# Replacing side chains on a minibinder for the DnaA C-terminal domain

Target, a DnaA C-terminal domain-containing protein from the Parcubacteria group: MKRSLTPREVITTVASYFDISIEDVLGKSREKKLAFPRQIIMFLLREELKLSYPNIGDELGGRDHTTAMHAHTKIATNIDNDLKLKQDLEMIKQRLYANSV

Starting minibinder, 83 residues: MTEQERSDRRLAKVMRPLLIVKLKDLRREFGFSEEVEEFLRILEGPGEVSMAELAAIMMFLDKYMDQDEWDDLGKKVRRKLAQ

A model of the two together, with the target as the first chain:
């Protein structure tokens, strides 16, 4: 039987993949090392869990709809033209679904 | 219609006039741009604006807007959605 991923599982997996803390991911810091992982999380919450943009923002430290939409759009626009991004996303999805048995 | 689709439509409706203002500000500040005129034609034309069209407009604006400007836009969107 297939179980659903939770937003927390996505956040935890991506944070671990980029070696950053969950507290930093959910925080306000604008450091570049945090911006990209946040964008990846918001993209995955949209694509894999089908969350609405307001719900994605809520999961990411109370960020607003526009922040979630901007993040999702940025990743979606770049995925076909950025090999490293594709590889990162595939590896992260591998980790996410490794617990599905 | 899914909750995601319903939420997207509401978001698009609220964002549309705010994006028009932003594009007109760019035109005023930087002058003529074929892209700005095409996006304004889409936003000011009849019918609903698709999520793909909104995405294209947002990625165009991303070249000119810093994080503070995106945050300001987000606050305006949130206020309008709460009305």

The site centered on a target helix bearing H65, T66, M69, H70, T73 and K74. Around it lay the target's R46, Y53 and P54, along with loop residues including R30, K50 and D64. The binder met this surface with helices 1, 3 and 4.

All structures and binding outcomes here were predicted by computer, and none was measured. Each mutant was made from and compared with the current lead, the best design up to that point.

## Polar contacts and their neighbors

The first mutant was Q4D/M51Y. Q4, in helix 1, lay against target R46 and hydrogen-bonded to the backbone of target K50, while M51, in helix 3, rested on target M69. Predicted binding was far weaker, and no reliable pose emerged. Aspartate may be too short to reach the backbone, or tyrosine too bulky for its place.

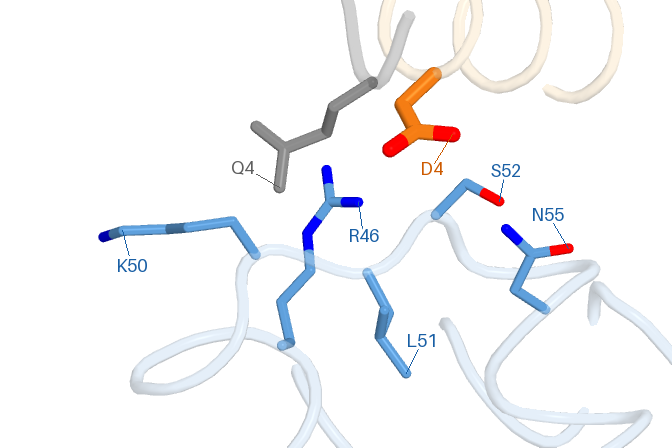
Q4D near target R46, K50 and L51, with the old side chain gray, the new one orange and target residues blue, as in all close-ups. Each close-up shows one of several predicted models, with close polar atoms joined by dashes; the discussion ignores those that don't recur across predictions.

S7R/D71S changed a helix 1 serine that grazed target S52 and P54, and a helix 4 aspartate that grazed target R30. The predicted effect was strongly negative. The complex could not be modelled with confidence, and such faint original contacts do little to explain why.

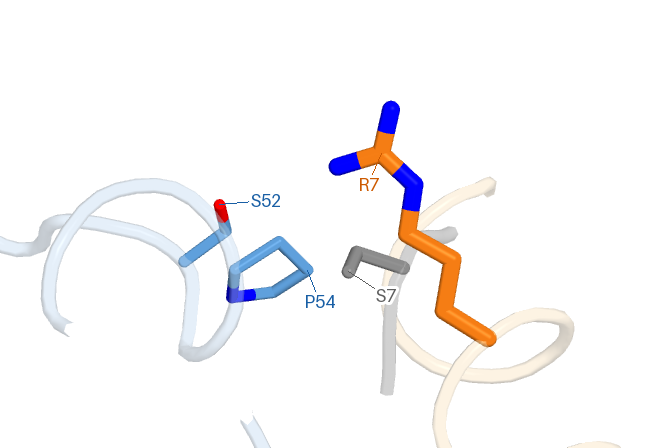
S7R beside target S52 and P54.

In M59Q/Q67F, the helix 3 methionine had packed against target T73 and K74, and the helix 4 glutamine had brushed target R30. This mutant was much inferior by the score and had no dependable pose. Making position 59 polar may have sacrificed useful nonpolar packing.

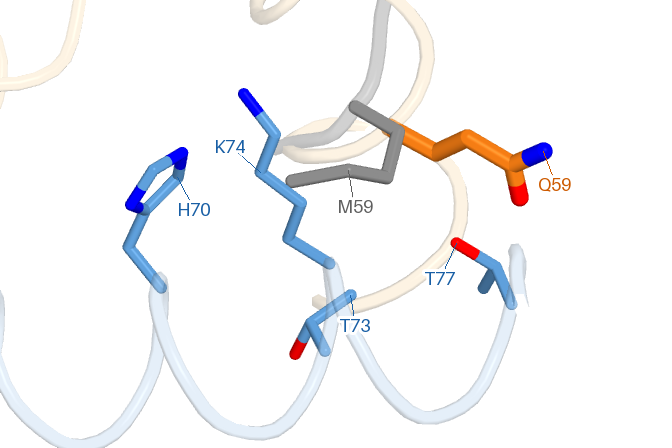
M59Q with target H70, T73 and K74.

D68Q/G74H altered helix 4, where D68 formed a salt bridge with target R30 and G74 sat just within reach of target D64 and T66. The pair was predicted to diminish binding sharply, leaving the placement uncertain. A histidine ring might not fit where glycine had been, though the lost charge could also have mattered.

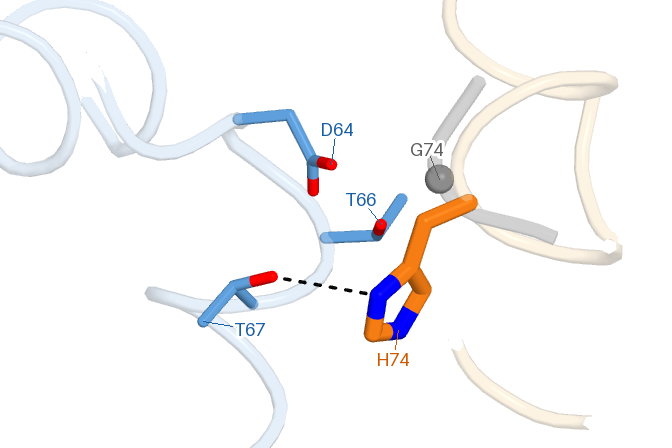
G74H near target D64, T66 and T67.

Next came D8Q/V77I. D8, in helix 1, made a salt bridge with target R46, and V77, in helix 4, lightly touched target T66. The replacements were predicted to be very harmful, and gave no trustworthy pose. Neutral glutamine cannot balance arginine's charge, which is one plausible cause.

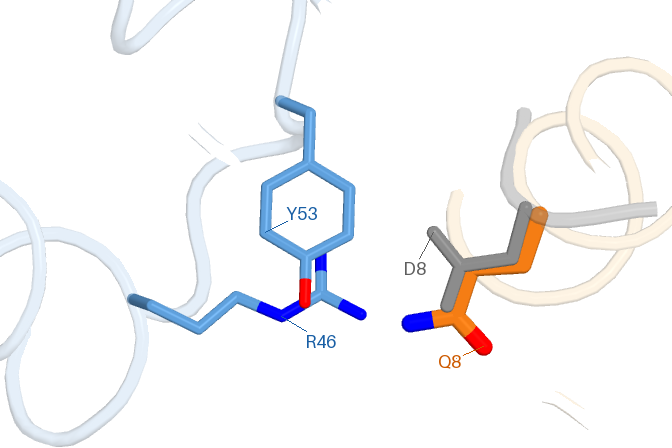
D8Q near target R46 and Y53, with the mutant laid onto the earlier design's pose.

## Helix 3 against target H70 and K74

M58V/M59Y replaced adjacent methionines, the first lying on target M69 and H70, the second on target T73 and K74. Predicted binding became much weaker, with no convincing arrangement of the chains. Valine may have reached too little of the surface, or the rigid tyrosine may have crowded it.

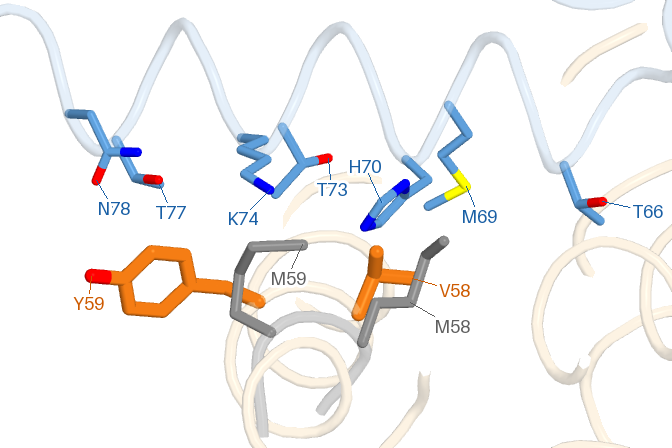
M58V and M59Y facing target M69, H70, T73 and K74.

M59I/D62E changed the same M59 along with D62, which packed against and hydrogen-bonded to target H70 and formed a salt bridge with target K74. The predicted effect was heavily negative, and the pose was unresolved. Glutamate kept the charge, so its extra length or isoleucine's branched shape may have been the trouble.

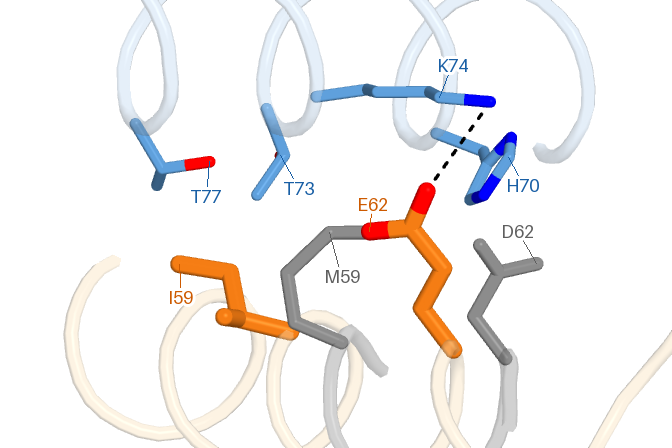
M59I and D62E near target H70, T73 and K74.

D62G/K75E removed that aspartate's side chain and reversed the charge of a helix 4 lysine that skimmed target D64. By the score it was far inferior, again without a credible pose. Glycine offers no side chain to target H70, and glutamate could repel target D64.

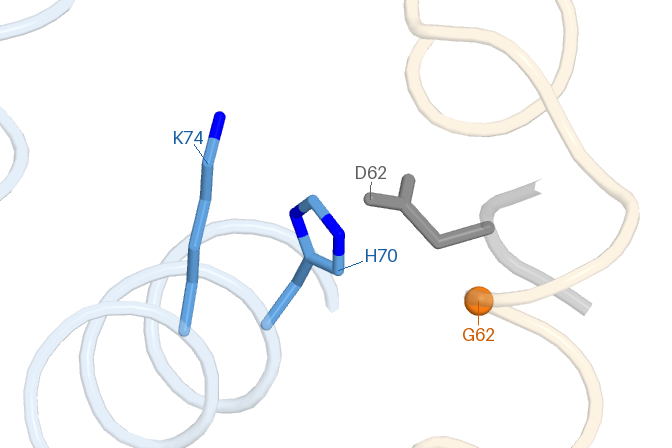
D62G beside target H70 and K74.

## Helix 4 and the margins of the site

D68E/R78L involved the helix 4 salt bridges from D68 to target R30 and from R78 to target D64. Predicted binding was weaker. E68 only grazed target R30 and L78 only grazed target H65, so the loss of the bridges, with little packing in return, was a likely cause.

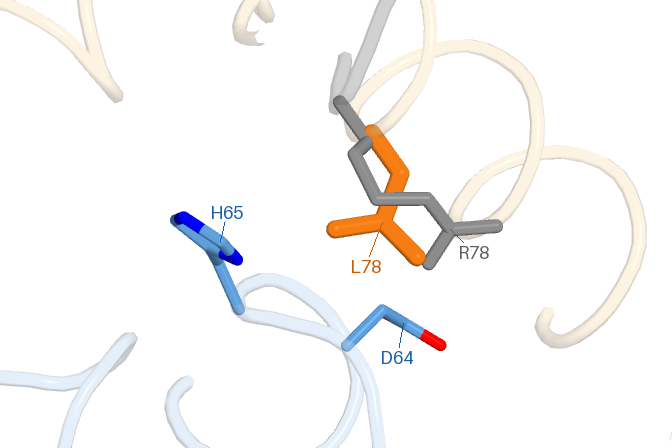
R78L near target D64 and H65.

A56E replaced a helix 3 alanine that had no persistent contact with the target. It was predicted to be harmful. The glutamate made no lasting contact either, so the contacts leave this result unexplained.

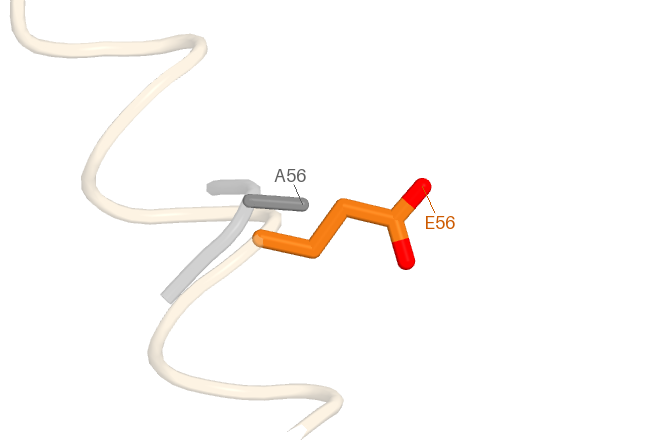
A56E, with no target residue close enough to be drawn.

In Q67V/D71N, both original residues had lightly touched target R30. The predicted effect was strongly negative. V67 still brushed that arginine, while N71 brushed target T67 instead. The contacts changed little, but removing a polar group and a negative charge near an arginine may have been costly.

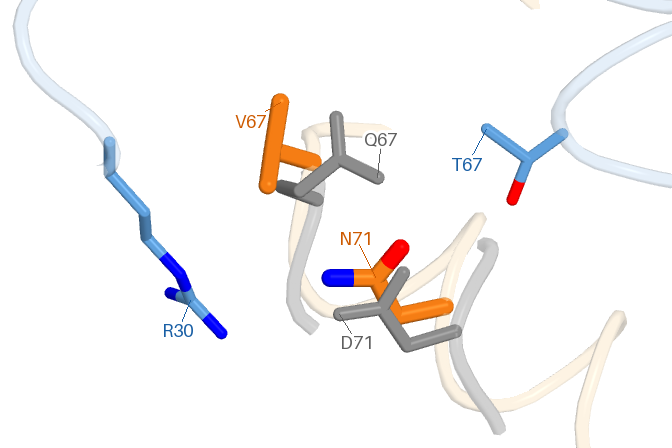
Q67V and D71N with target R30 and T67.

R78K/L81Y changed the arginine paired with target D64 and a leucine, late in helix 4, that rested on target H65. The pair was predicted to boost binding greatly and became the current lead. K78 packed against target D64 and H65, while Y81 covered both P54 and H65 of the target. An aromatic ring suits proline and histidine rings and may have broadened the packing, although neither replacement was tested alone.

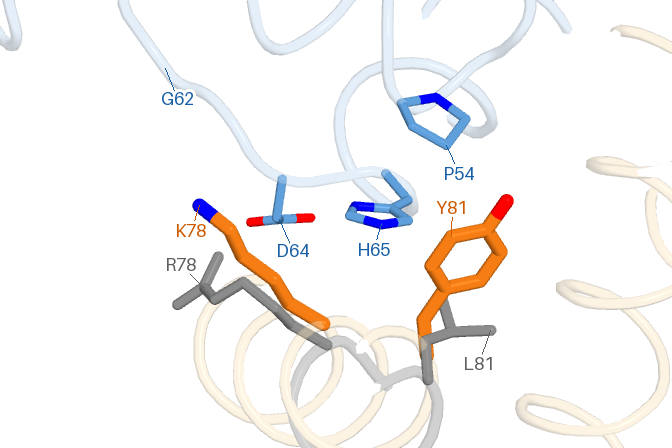
R78K and L81Y among target P54, G62, D64 and H65.

## Around the central target helix

L11A/M58Q was built on this lead, in which L11 of helix 1 lay against target Y53 and H65, and M58 against target M69 and H70. It was inferior by the score and was dropped. The pose shifted, with A11 on target Y53 and M69, and Q58 hydrogen-bonding to target T73. Binder S7 gained a hydrogen bond to target R46, but binder Q4 lost its hold on target R46 and K50. Less nonpolar bulk may have let the binder slide.

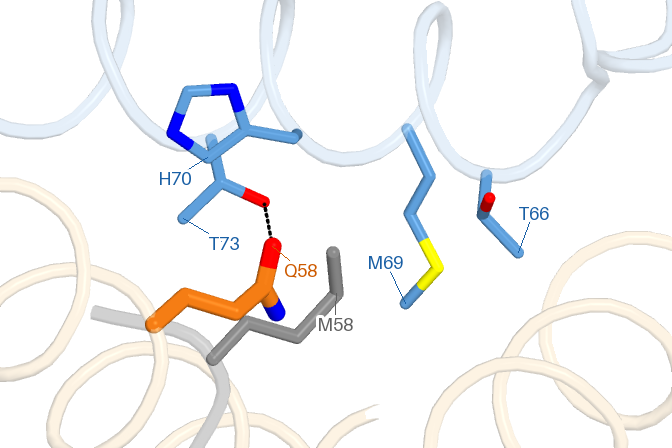
M58Q with target T66, M69, H70 and T73.

D62Q/K78V replaced the aspartate engaging target H70 and K74, and the lysine lying on target D64 and H65. Predicted binding was far weaker, so the lead stood. Q62 kept the hydrogen bond to target H70 but lost the salt bridge, and binder M59 came away from target K74. V78 still packed on the same residues. Since both replacements removed a charge, poorer electrostatic matching was a possible reason.

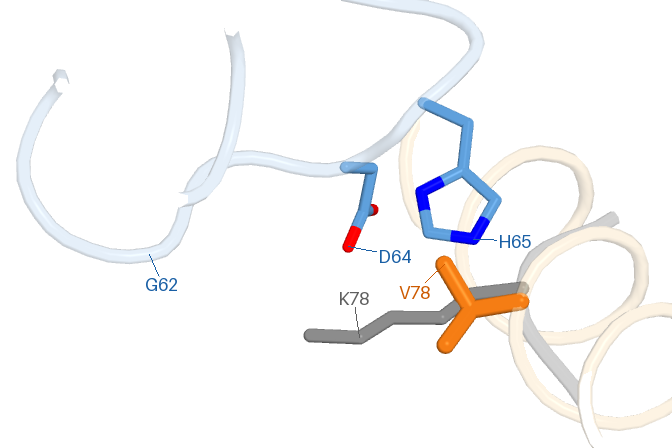
K78V near target G62, D64 and H65.

D8T changed only the aspartate paired with target R46. It was predicted to be severely harmful, yielded no reliable pose and was discarded. Together with the earlier mutant containing D8Q, this suggested that the salt bridge anchors helix 1.

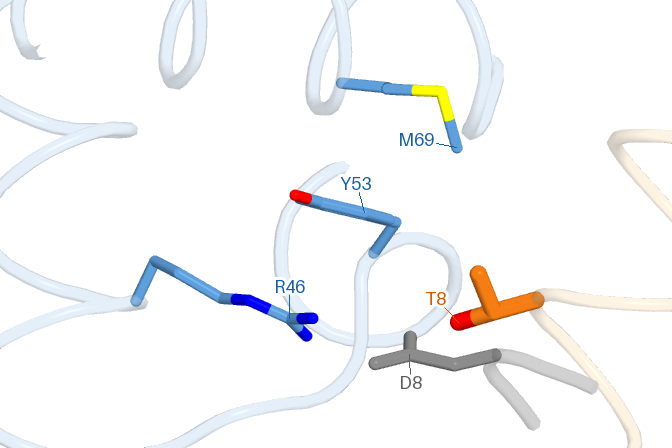
D8T with target R46, Y53 and M69.

A55G removed a helix 3 methyl group that sat against target T73. The predicted effect was positive, and this mutant took over as the current lead. G55 only skimmed target M69 and T73, while binder M59 gained packing on target H70. The smaller residue may have let the helix settle differently. Binder D62 lost its salt bridge to target K74, so that pairing appeared dispensable here.

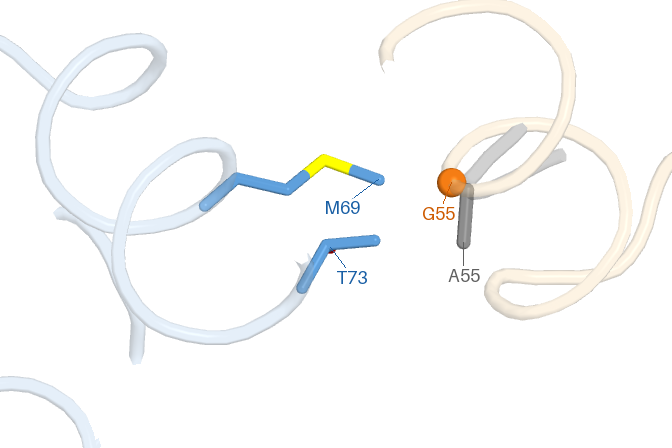
A55G beside target M69 and T73.

M58I/W70F changed the methionine on target M69 and H70, and a helix 4 tryptophan on target T66 and H70. The pair was predicted to be helpful and was kept. I58 and F70 both packed on target T66 and H70, suggesting that these more compact nonpolar shapes fitted well together. Binder L11 gained target M69, and binder M51 gained target Y53. Target R30 traded its salt bridge with binder D68 for a hydrogen bond with binder Q67, and binder D71 no longer sat near the like charge of target D64.

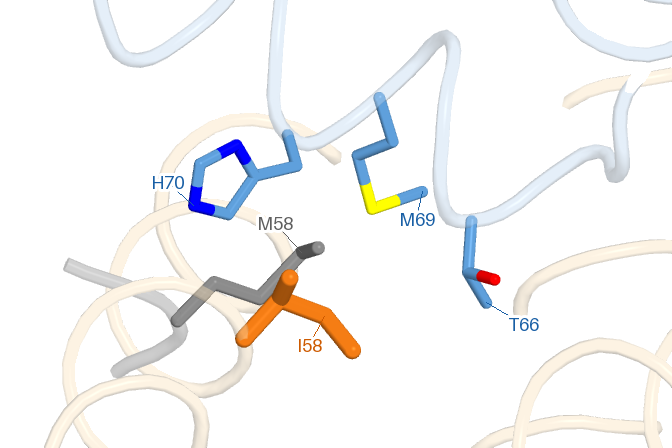
M58I with target T66, M69 and H70.

## The resulting complex

The best design carried A55G/M58I/W70F/R78K/L81Y. It was far superior to the start by the score, with a confidently predicted interface.

Final sequence: MTEQERSDRRLAKVMRPLLIVKLKDLRREFGFSEEVEEFLRILEGPGEVSMAELGAIIMFLDKYMDQDEFDDLGKKVKRKYAQ

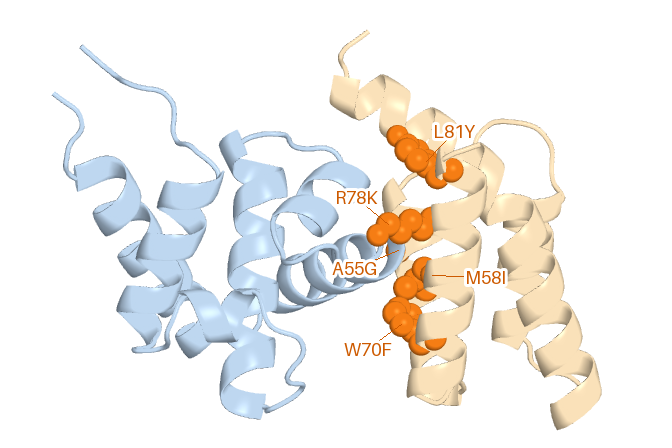
The final complex, with the target pale blue, the binder pale orange and side chains that differ from the start as orange spheres.

## What the target favors

The predictions favored a nonpolar center, with binder L11, M15 and L54 on target M69, binder I58 and F70 on target T66 and H70, and binder M59 across target H70, T73 and K74. Glycine was preferred to alanine at binder position 55. At the end of helix 4, the favored pair was Y81, on target P54 and H65, and K78, which in the final model hydrogen-bonded to the backbone of target G62.

Polar binder residues surrounded this center. D8, whose importance a single replacement supported, paired with target R46. Q4 bonded to the backbone of target K50 and L51, D62 bonded to target H70, and Q67 and D71 engaged target R30.

The predictions argued against neutralizing binder position 8 or placing glutamate at 56. Less certainly, because the replacements came in pairs, they disfavored changing binder M59 or D62, putting valine or glutamine at 58, using an uncharged aliphatic residue at 78, and removing the polar groups facing target R30.